# A nanobody against a Clostridium TIGR04540 family protein

Target, the TIGR04540 family protein: MISNIRTFYKSQADLGYALRKYIDDYFDNKIPDVELRENISKIVEENKDKVFKEGDITKKLQQILGKNRLKILISIVKDI

Starting nanobody, numbered sequentially along its chain: EVKLVESGGGLVQPGGSLRLSCAASGSISSMFFMGWYRQTPGKQRDLVADILGSGNASYGDSVKGRFTISRDNTKNTVYLQMNSLKPEDTAVYYCYGKDSSLKKYWGQGTQVTVSS

In silico complex, binder last:
């Protein structure tokens, strides 16, 4: 099996919707925790300028993800 | 380039309080979060508390309700108020940070000893 996830995103909106999809798949039990954490870690590492602004997660990403998904993202970023 | 410097450790009796400070000696305007880990004798480092640039804080279960973390972004300093200290809180406390480039920073540690 070739796991070919897209890791680079052109815009904050595209990034946000991609992260939202992965986290929703996790909520739906479609992917295990380890796979979620690995995928999101790779995505964050490749898009740092779209994830972070001045020591915080960008407002655009916070808006797209909402409170519950943002908690998941923050947890993963802390562990990278 | 960035260095984290802890202060405020020491010897205190059970039930006492201490306040730890962690100051960055350099630009950390992009720090995503800062916090504290501790290492007890014979064990691995454990998360004590961390705080995001937004002020959102998290605590380890064993310190919840007793410790309070705060962050002054204008001074690039993080504080840990430790109340109701117990002998099991005895450890070396390390300041920790991660910037927006995901680079990790550790202080050299400050000893906290809670003993009669």
């Amino acid at each position: 099996m070739i796991s070919n996830i897209r890791t680079f995103y052109k815009s904050q909106a595209d990034l946000g919707y991609a992260l939202r999809k992965y986290i929703d798949d996790y909520f739906d039990n479609k992917i295990p925790d380890v796979e979620l954490r690995e995928n999101i870690s790779k995505i964050v590492e490749e898009n740092k300028d779209k994830v972070f602004k001045e020591g915080d997660i960008t407002k655009k990403l916070q808006q797209i993800l909402g409170k519950n998904r943002l908690k998941i993202l923050i947890s993963i970023v802390k562990d990278i | 380039e960035v260095k984290l410097v802890e202060s405020g450790g020491g010897l205190v009796q059970p039930g006492g309080s201490l306040r730890l400070s962690c100051a960055a000696s350099g630009s950390i305007s992009s720090m995503f979060f800062m916090g504290w880990y501790r290492q007890t004798p014979g064990k691995q480092r454990d998360l004590v508390a961390d705080i995001l640039g937004s002020g959102n804080a998290s605590y380890g279960d064993s310190v919840k309700g007793r410790f309070t973390i705060s962050r002054d972004n204008t001074k690039n300093t993080v504080y840990l108020q430790m109340n109701s200290l117990k002998p099991e809180d005895t450890a070396v406390y390390y300041c920790y940070g991660k910037d927006s480039s995901l680079k990790k920073y550790w202080g050299q540690g400050t000893q906290v000893t809670v003993s009669s």

All structures and binding changes described here are computed predictions, and none has been checked by measurement.

## The CDR loops at the target surface

Does changing binder Gly53 to Leu, in CDR2, impair binding?

Prediction: No, binding is about the same. Glycine only grazes target Gly55, whereas leucine rests against Gly55 and Asp56 in a target loop. The added contact brings no clear benefit, so the starting design remains the parent, the design on which the next variant is built.

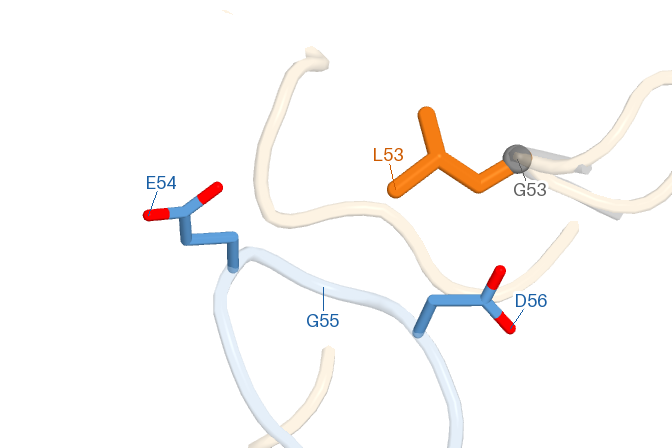
Gly53 to Leu beside target Glu54, Gly55 and Asp56, with the old side chain gray, the new one orange and target residues blue. Dashes in these pictures mark polar contacts in a single prediction; some don't hold up in repeat predictions, and the text doesn't count them.

What do binder Ser29 to Thr in CDR1 and Lys98 to Arg in CDR3 together do to affinity?

Prediction: They lower it sharply, and the parent stays. Ser29 only brushes target Glu54 and Gly55, while Lys98 hydrogen-bonds to the backbone of target Val77, Lys78 and Ile80. The variant cannot be placed reliably on the target. Arginine's broader tip may fit that backbone poorly, but the two substitutions are not tested separately.

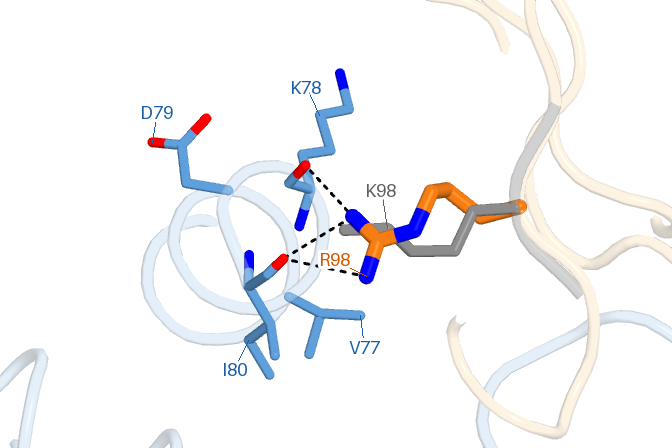
Lys98 to Arg, with target Val77, Lys78, Asp79 and Ile80.

Does Asp50 to Gln, in CDR2, disrupt the binder's association with the target?

Prediction: Yes, severely. Asp50 forms a salt bridge with target Lys78, and the glutamine variant has no dependable bound structure. Glutamine can hydrogen-bond but is neutral, so the negative charge probably matters. Asp50 is retained.

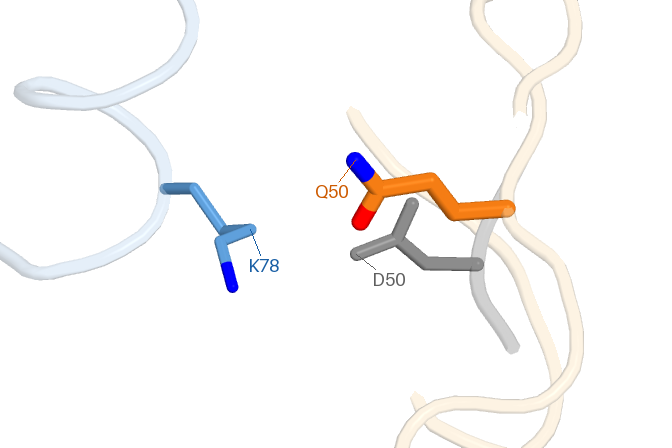
Asp50 to Gln, with target Lys78.

Does changing binder Phe32 to Asn, in CDR1, impair binding?

Prediction: Yes, binding is impaired. The ring lies against target Phe52, Ile57, Ile74 and Val77, while asparagine reaches only Phe52 and Gly55. Binder Phe33 picks up target Ile74 and Val77, but this apparently cannot make up for putting a small polar group on a hydrophobic patch. The parent keeps Phe32.

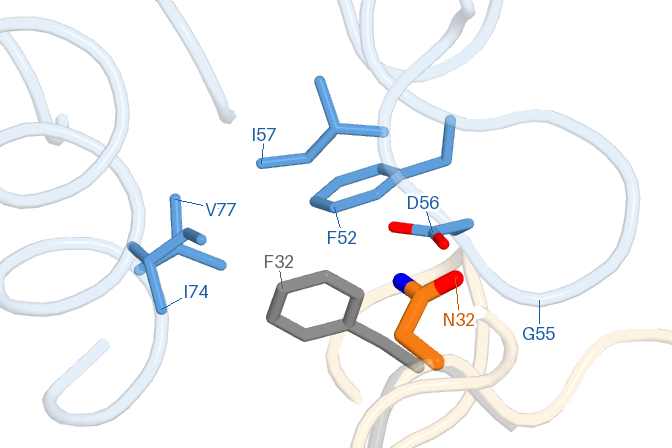
Phe32 to Asn, with target Phe52, Gly55, Ile57, Ile74 and Val77.

What does Ser101 to Ala, in CDR3, do to the binder's affinity?

Prediction: Nothing meaningful; affinity holds steady. Both residues merely skim target Lys48, which suggests that the serine hydroxyl contributes little. The parent is unchanged.

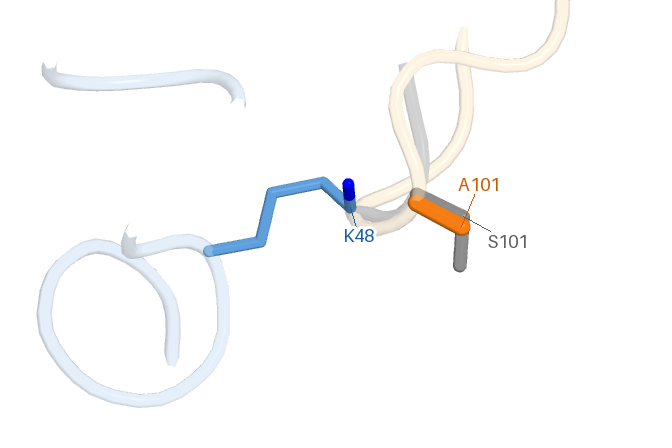
Ser101 to Ala, with target Lys48.

Does Leu52 to Lys, in CDR2, disrupt the binder's association?

Prediction: Yes, association is weakened, and Leu52 stays. Leucine sits against target Ile74, whereas lysine makes only glancing contact with Gly55, Asp56 and Ile74. Binder Phe32 also loses Ile74, and binder Lys104 loses its hydrogen bond to the backbone of target Ile80. A charged side chain seems a poor cover for this nonpolar spot.

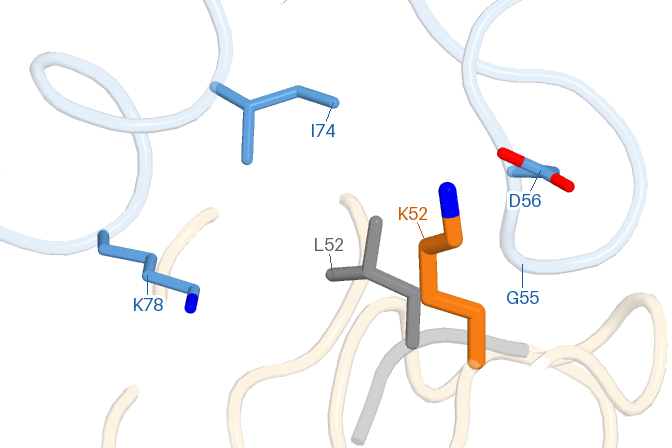
Leu52 to Lys, with target Gly55, Asp56, Ile74 and Lys78.

Do binder Phe32 to Asn and Ser101 to Tyr together impair binding?

Prediction: Yes, greatly, and neither is kept. Of the four hydrophobic target residues that Phe32 meets, Asn32 retains only Phe52. Tyr101, like serine, hardly reaches target Lys48. The loss exceeds that from Asn32 alone, suggesting that tyrosine adds a cost, though its contacts do not show why.

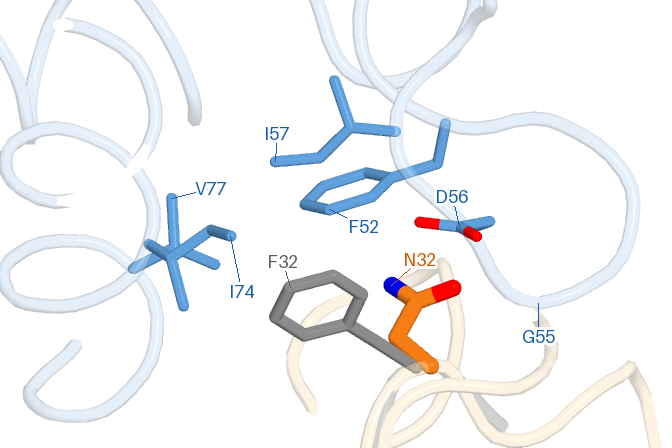
Phe32 to Asn in the paired variant, with target Phe52, Ile57, Ile74 and Val77.

## CDR3, target Phe52 and the end of the target chain

What does Leu102 to Ala do to the binder's affinity?

Prediction: It lowers it sharply. Leucine nestles among target Glu45, Lys48, Phe52 and Ile80, and with alanine no trustworthy complex emerges. A methyl group is probably too short to fill this space. Leu102 stays.

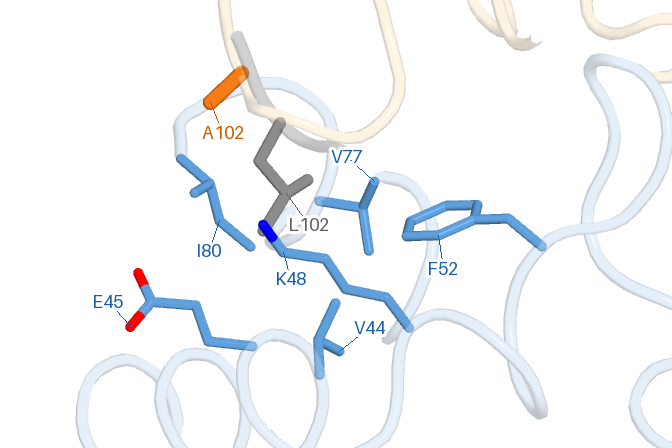
Leu102 to Ala, with target Glu45, Lys48, Phe52 and Ile80.

Does Lys98 to Ser disrupt the binder's association?

Prediction: Yes, association is weakened, so the parent stands. Lysine hydrogen-bonds to the backbone of target Val77, Lys78 and Ile80, while serine makes no lasting contact. Carbonyl oxygens exposed at the end of a helix suit a positive amino group, and serine lacks both the reach and the charge.

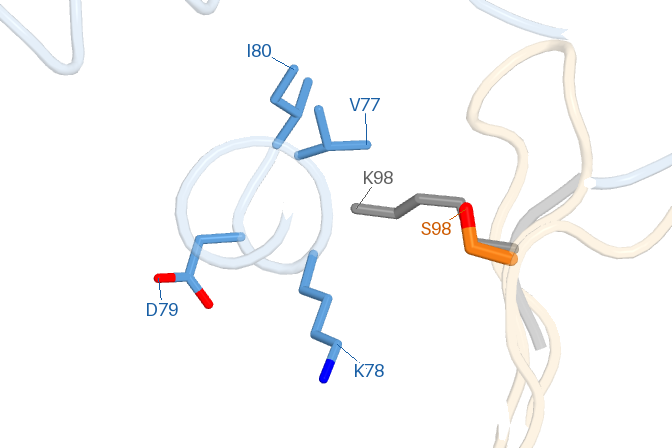
Lys98 to Ser, with target Val77, Lys78 and Ile80.

Does changing binder Ser100 to Thr impair binding?

Prediction: No, it improves binding. Threonine keeps serine's contact with target Phe52 and adds Gly55. Its extra methyl group plausibly fills a small gap against the target loop while preserving the hydroxyl. This variant becomes the parent.

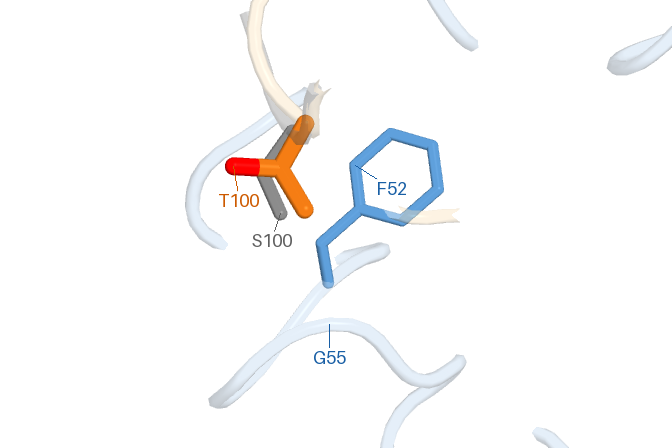
Ser100 to Thr, with target Phe52 and Gly55.

What does Lys98 to Ser do to the binder's affinity with Thr100 in place?

Prediction: It lowers it. The hydrogen bonds to the backbone of target Val77, Lys78 and Ile80 vanish again, and binder Phe32 loses target Ile74. Thr100 does not appear to make the lysine dispensable, and Lys98 is retained.

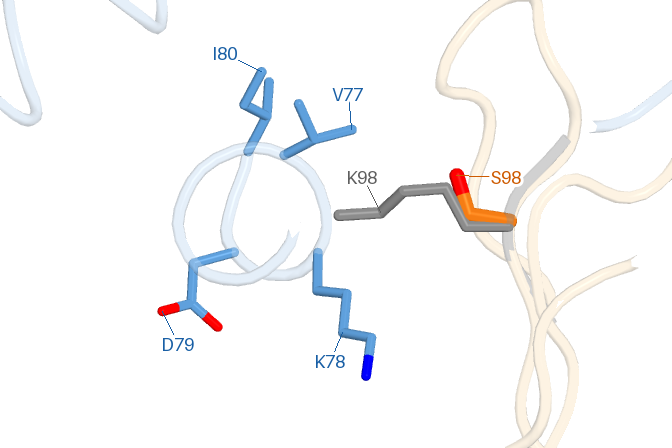
Lys98 to Ser, with target Val77 through Ile80.

## The hydrophobic patch and its rim

Do Phe32 to Trp and Phe33 to Leu, both in CDR1, disrupt the binder's association?

Prediction: No, association is promoted, and both enter the parent. Trp32 keeps target Phe52, Ile74 and Val77, gives up Ile57 in this model, and adds Asp56 and Lys78. Leu33 lies along target Lys78, as phenylalanine does. The broader indole ring may cover the patch better, but the gain can be credited only to the pair.

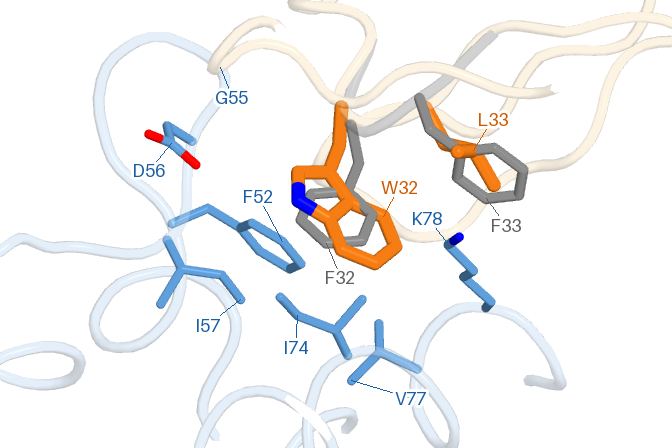
Phe32 to Trp and Phe33 to Leu, with target Phe52, Asp56, Ile74, Val77 and Lys78.

Does changing binder Leu102 to Trp, in CDR3, impair binding?

Prediction: Yes, greatly, and leucine stays. Tryptophan keeps leucine's partners and adds target Val44 and Val77. Although other new contacts appear, binder Asp50 loses its salt bridge to target Lys78, and binder Lys98 loses its bond to the Val77 backbone. The bulky ring seems to shift the interface at the expense of more valuable polar interactions.

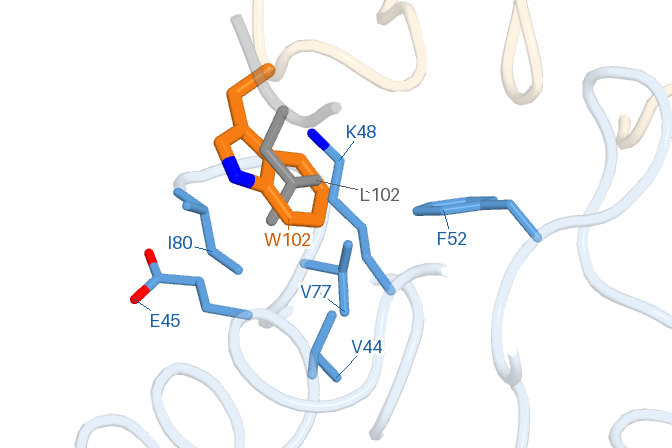
Leu102 to Trp, with target Val44, Glu45, Lys48, Phe52, Val77 and Ile80.

What do Tyr96 to Phe and Ser101 to Phe, both in CDR3, do to the binder's affinity?

Prediction: They lower it, and neither is carried forward. Position 96 loses a faint contact with target Lys78, while position 101 still only grazes target Lys48. These small changes do not explain the loss or show which substitution causes it.

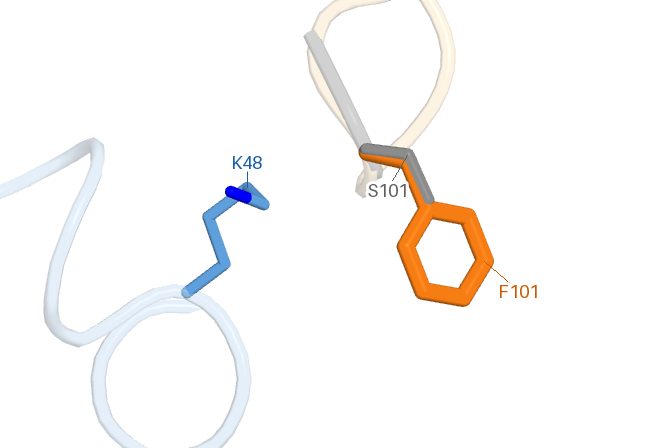
Ser101 to Phe, with target Lys48.

Does Gly53 to Ile, in CDR2, disrupt the binder's association?

Prediction: No, association is promoted, and this variant becomes the parent. Where glycine scarcely meets target Gly55, isoleucine presses against Gly55 and Asp56, and binder Trp32 gains a hydrogen bond to Asp56. Leucine reaches the same residues without benefit in the earlier parent, so the gain may depend on isoleucine's branching, on having Trp32 nearby, or on both.

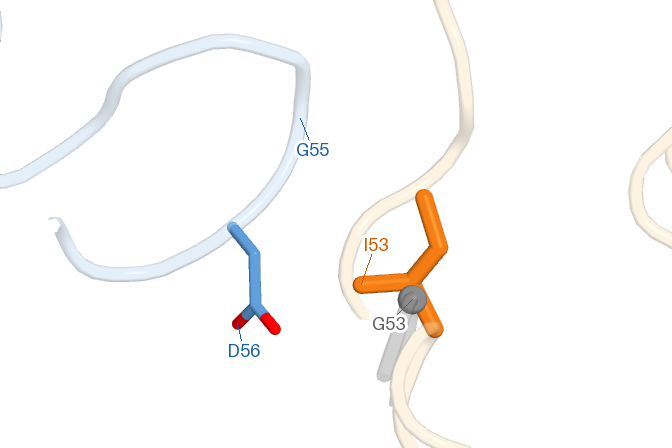
Gly53 to Ile, with target Gly55 and Asp56.

Do binder Trp32 to Tyr and Lys98 to Ile together impair binding?

Prediction: Yes, severely, and the parent is kept. There, Trp32 spans target Phe52, Asp56, Ile57, Ile74, Val77 and Lys78, while the variant's placement is too uncertain to interpret. Isoleucine's side chain cannot replace lysine's hydrogen bonds to the target backbone, and tyrosine may cover the patch less well. Their shares of the loss are unknown.

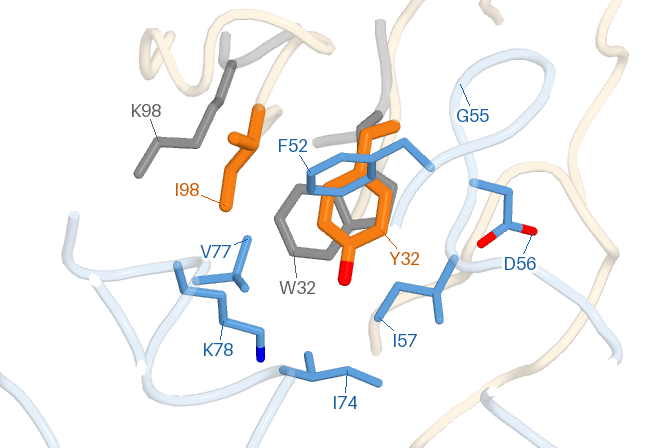
Trp32 to Tyr and Lys98 to Ile, with target Phe52, Asp56, Ile57, Ile74, Val77 and Lys78.

What does Ser58 to Leu, in CDR2, do to the binder's affinity?

Prediction: It lowers it sharply, so Ser58 stays. Serine hydrogen-bonds to target Lys78, whereas leucine leans on target Lys71 and Ile74. Binder Trp32 also loses its contacts with target Asp56 and Lys78, including the Asp56 hydrogen bond. The new packing apparently cannot repay these losses.

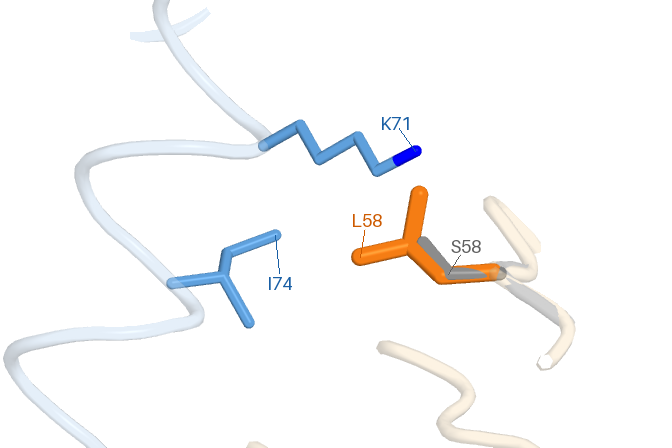
Ser58 to Leu, with the old binder laid onto the new pose beside target Lys71 and Ile74.

## The whole interface

The best design carries Phe32 to Trp, Phe33 to Leu, Gly53 to Ile and Ser100 to Thr. It is predicted to bind far better than the starting nanobody, with a confidently modelled interface.

Its sequence: EVKLVESGGGLVQPGGSLRLSCAASGSISSMWLMGWYRQTPGKQRDLVADILISGNASYGDSVKGRFTISRDNTKNTVYLQMNSLKPEDTAVYYCYGKDTSLKKYWGQGTQVTVSS

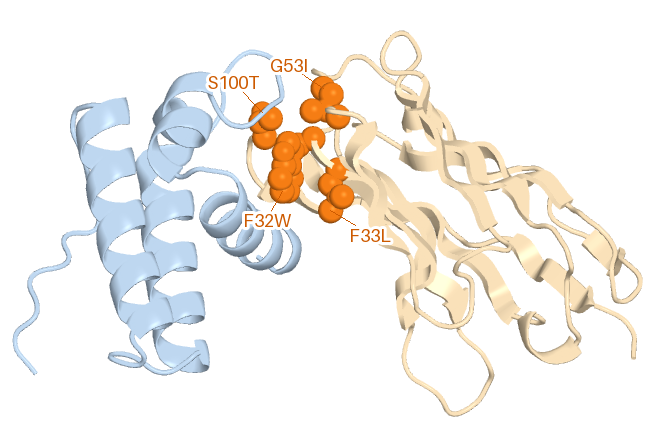
The final complex, with the target pale blue, the binder pale orange and side chains that differ from the start as orange spheres.

The predictions favor a large aromatic residue at binder position 32, covering target Phe52, Ile57, Ile74 and Val77, with tryptophan alongside Leu33 doing best. Around it they favor moderately sized binder side chains: Leu52 against target Ile74, Ile53 and Thr100 against the target loop at Gly55, and Leu102 among target Glu45, Lys48, Phe52 and Ile80.

They also favor keeping the polar anchors. Binder Asp50 and Ser58 offer a negative charge and a small hydroxyl to target Lys78, while binder Lys98 reaches the backbone at the end of the target chain.

The modelled results argue against removing those anchors, putting a small polar residue at binder position 32 or a lysine at 52, and making 102 much smaller or larger. Aromatic residues at 101 are also suspect, though they appear only in paired substitutions. Extra packing is not expected to help when it costs the interactions around target Lys78.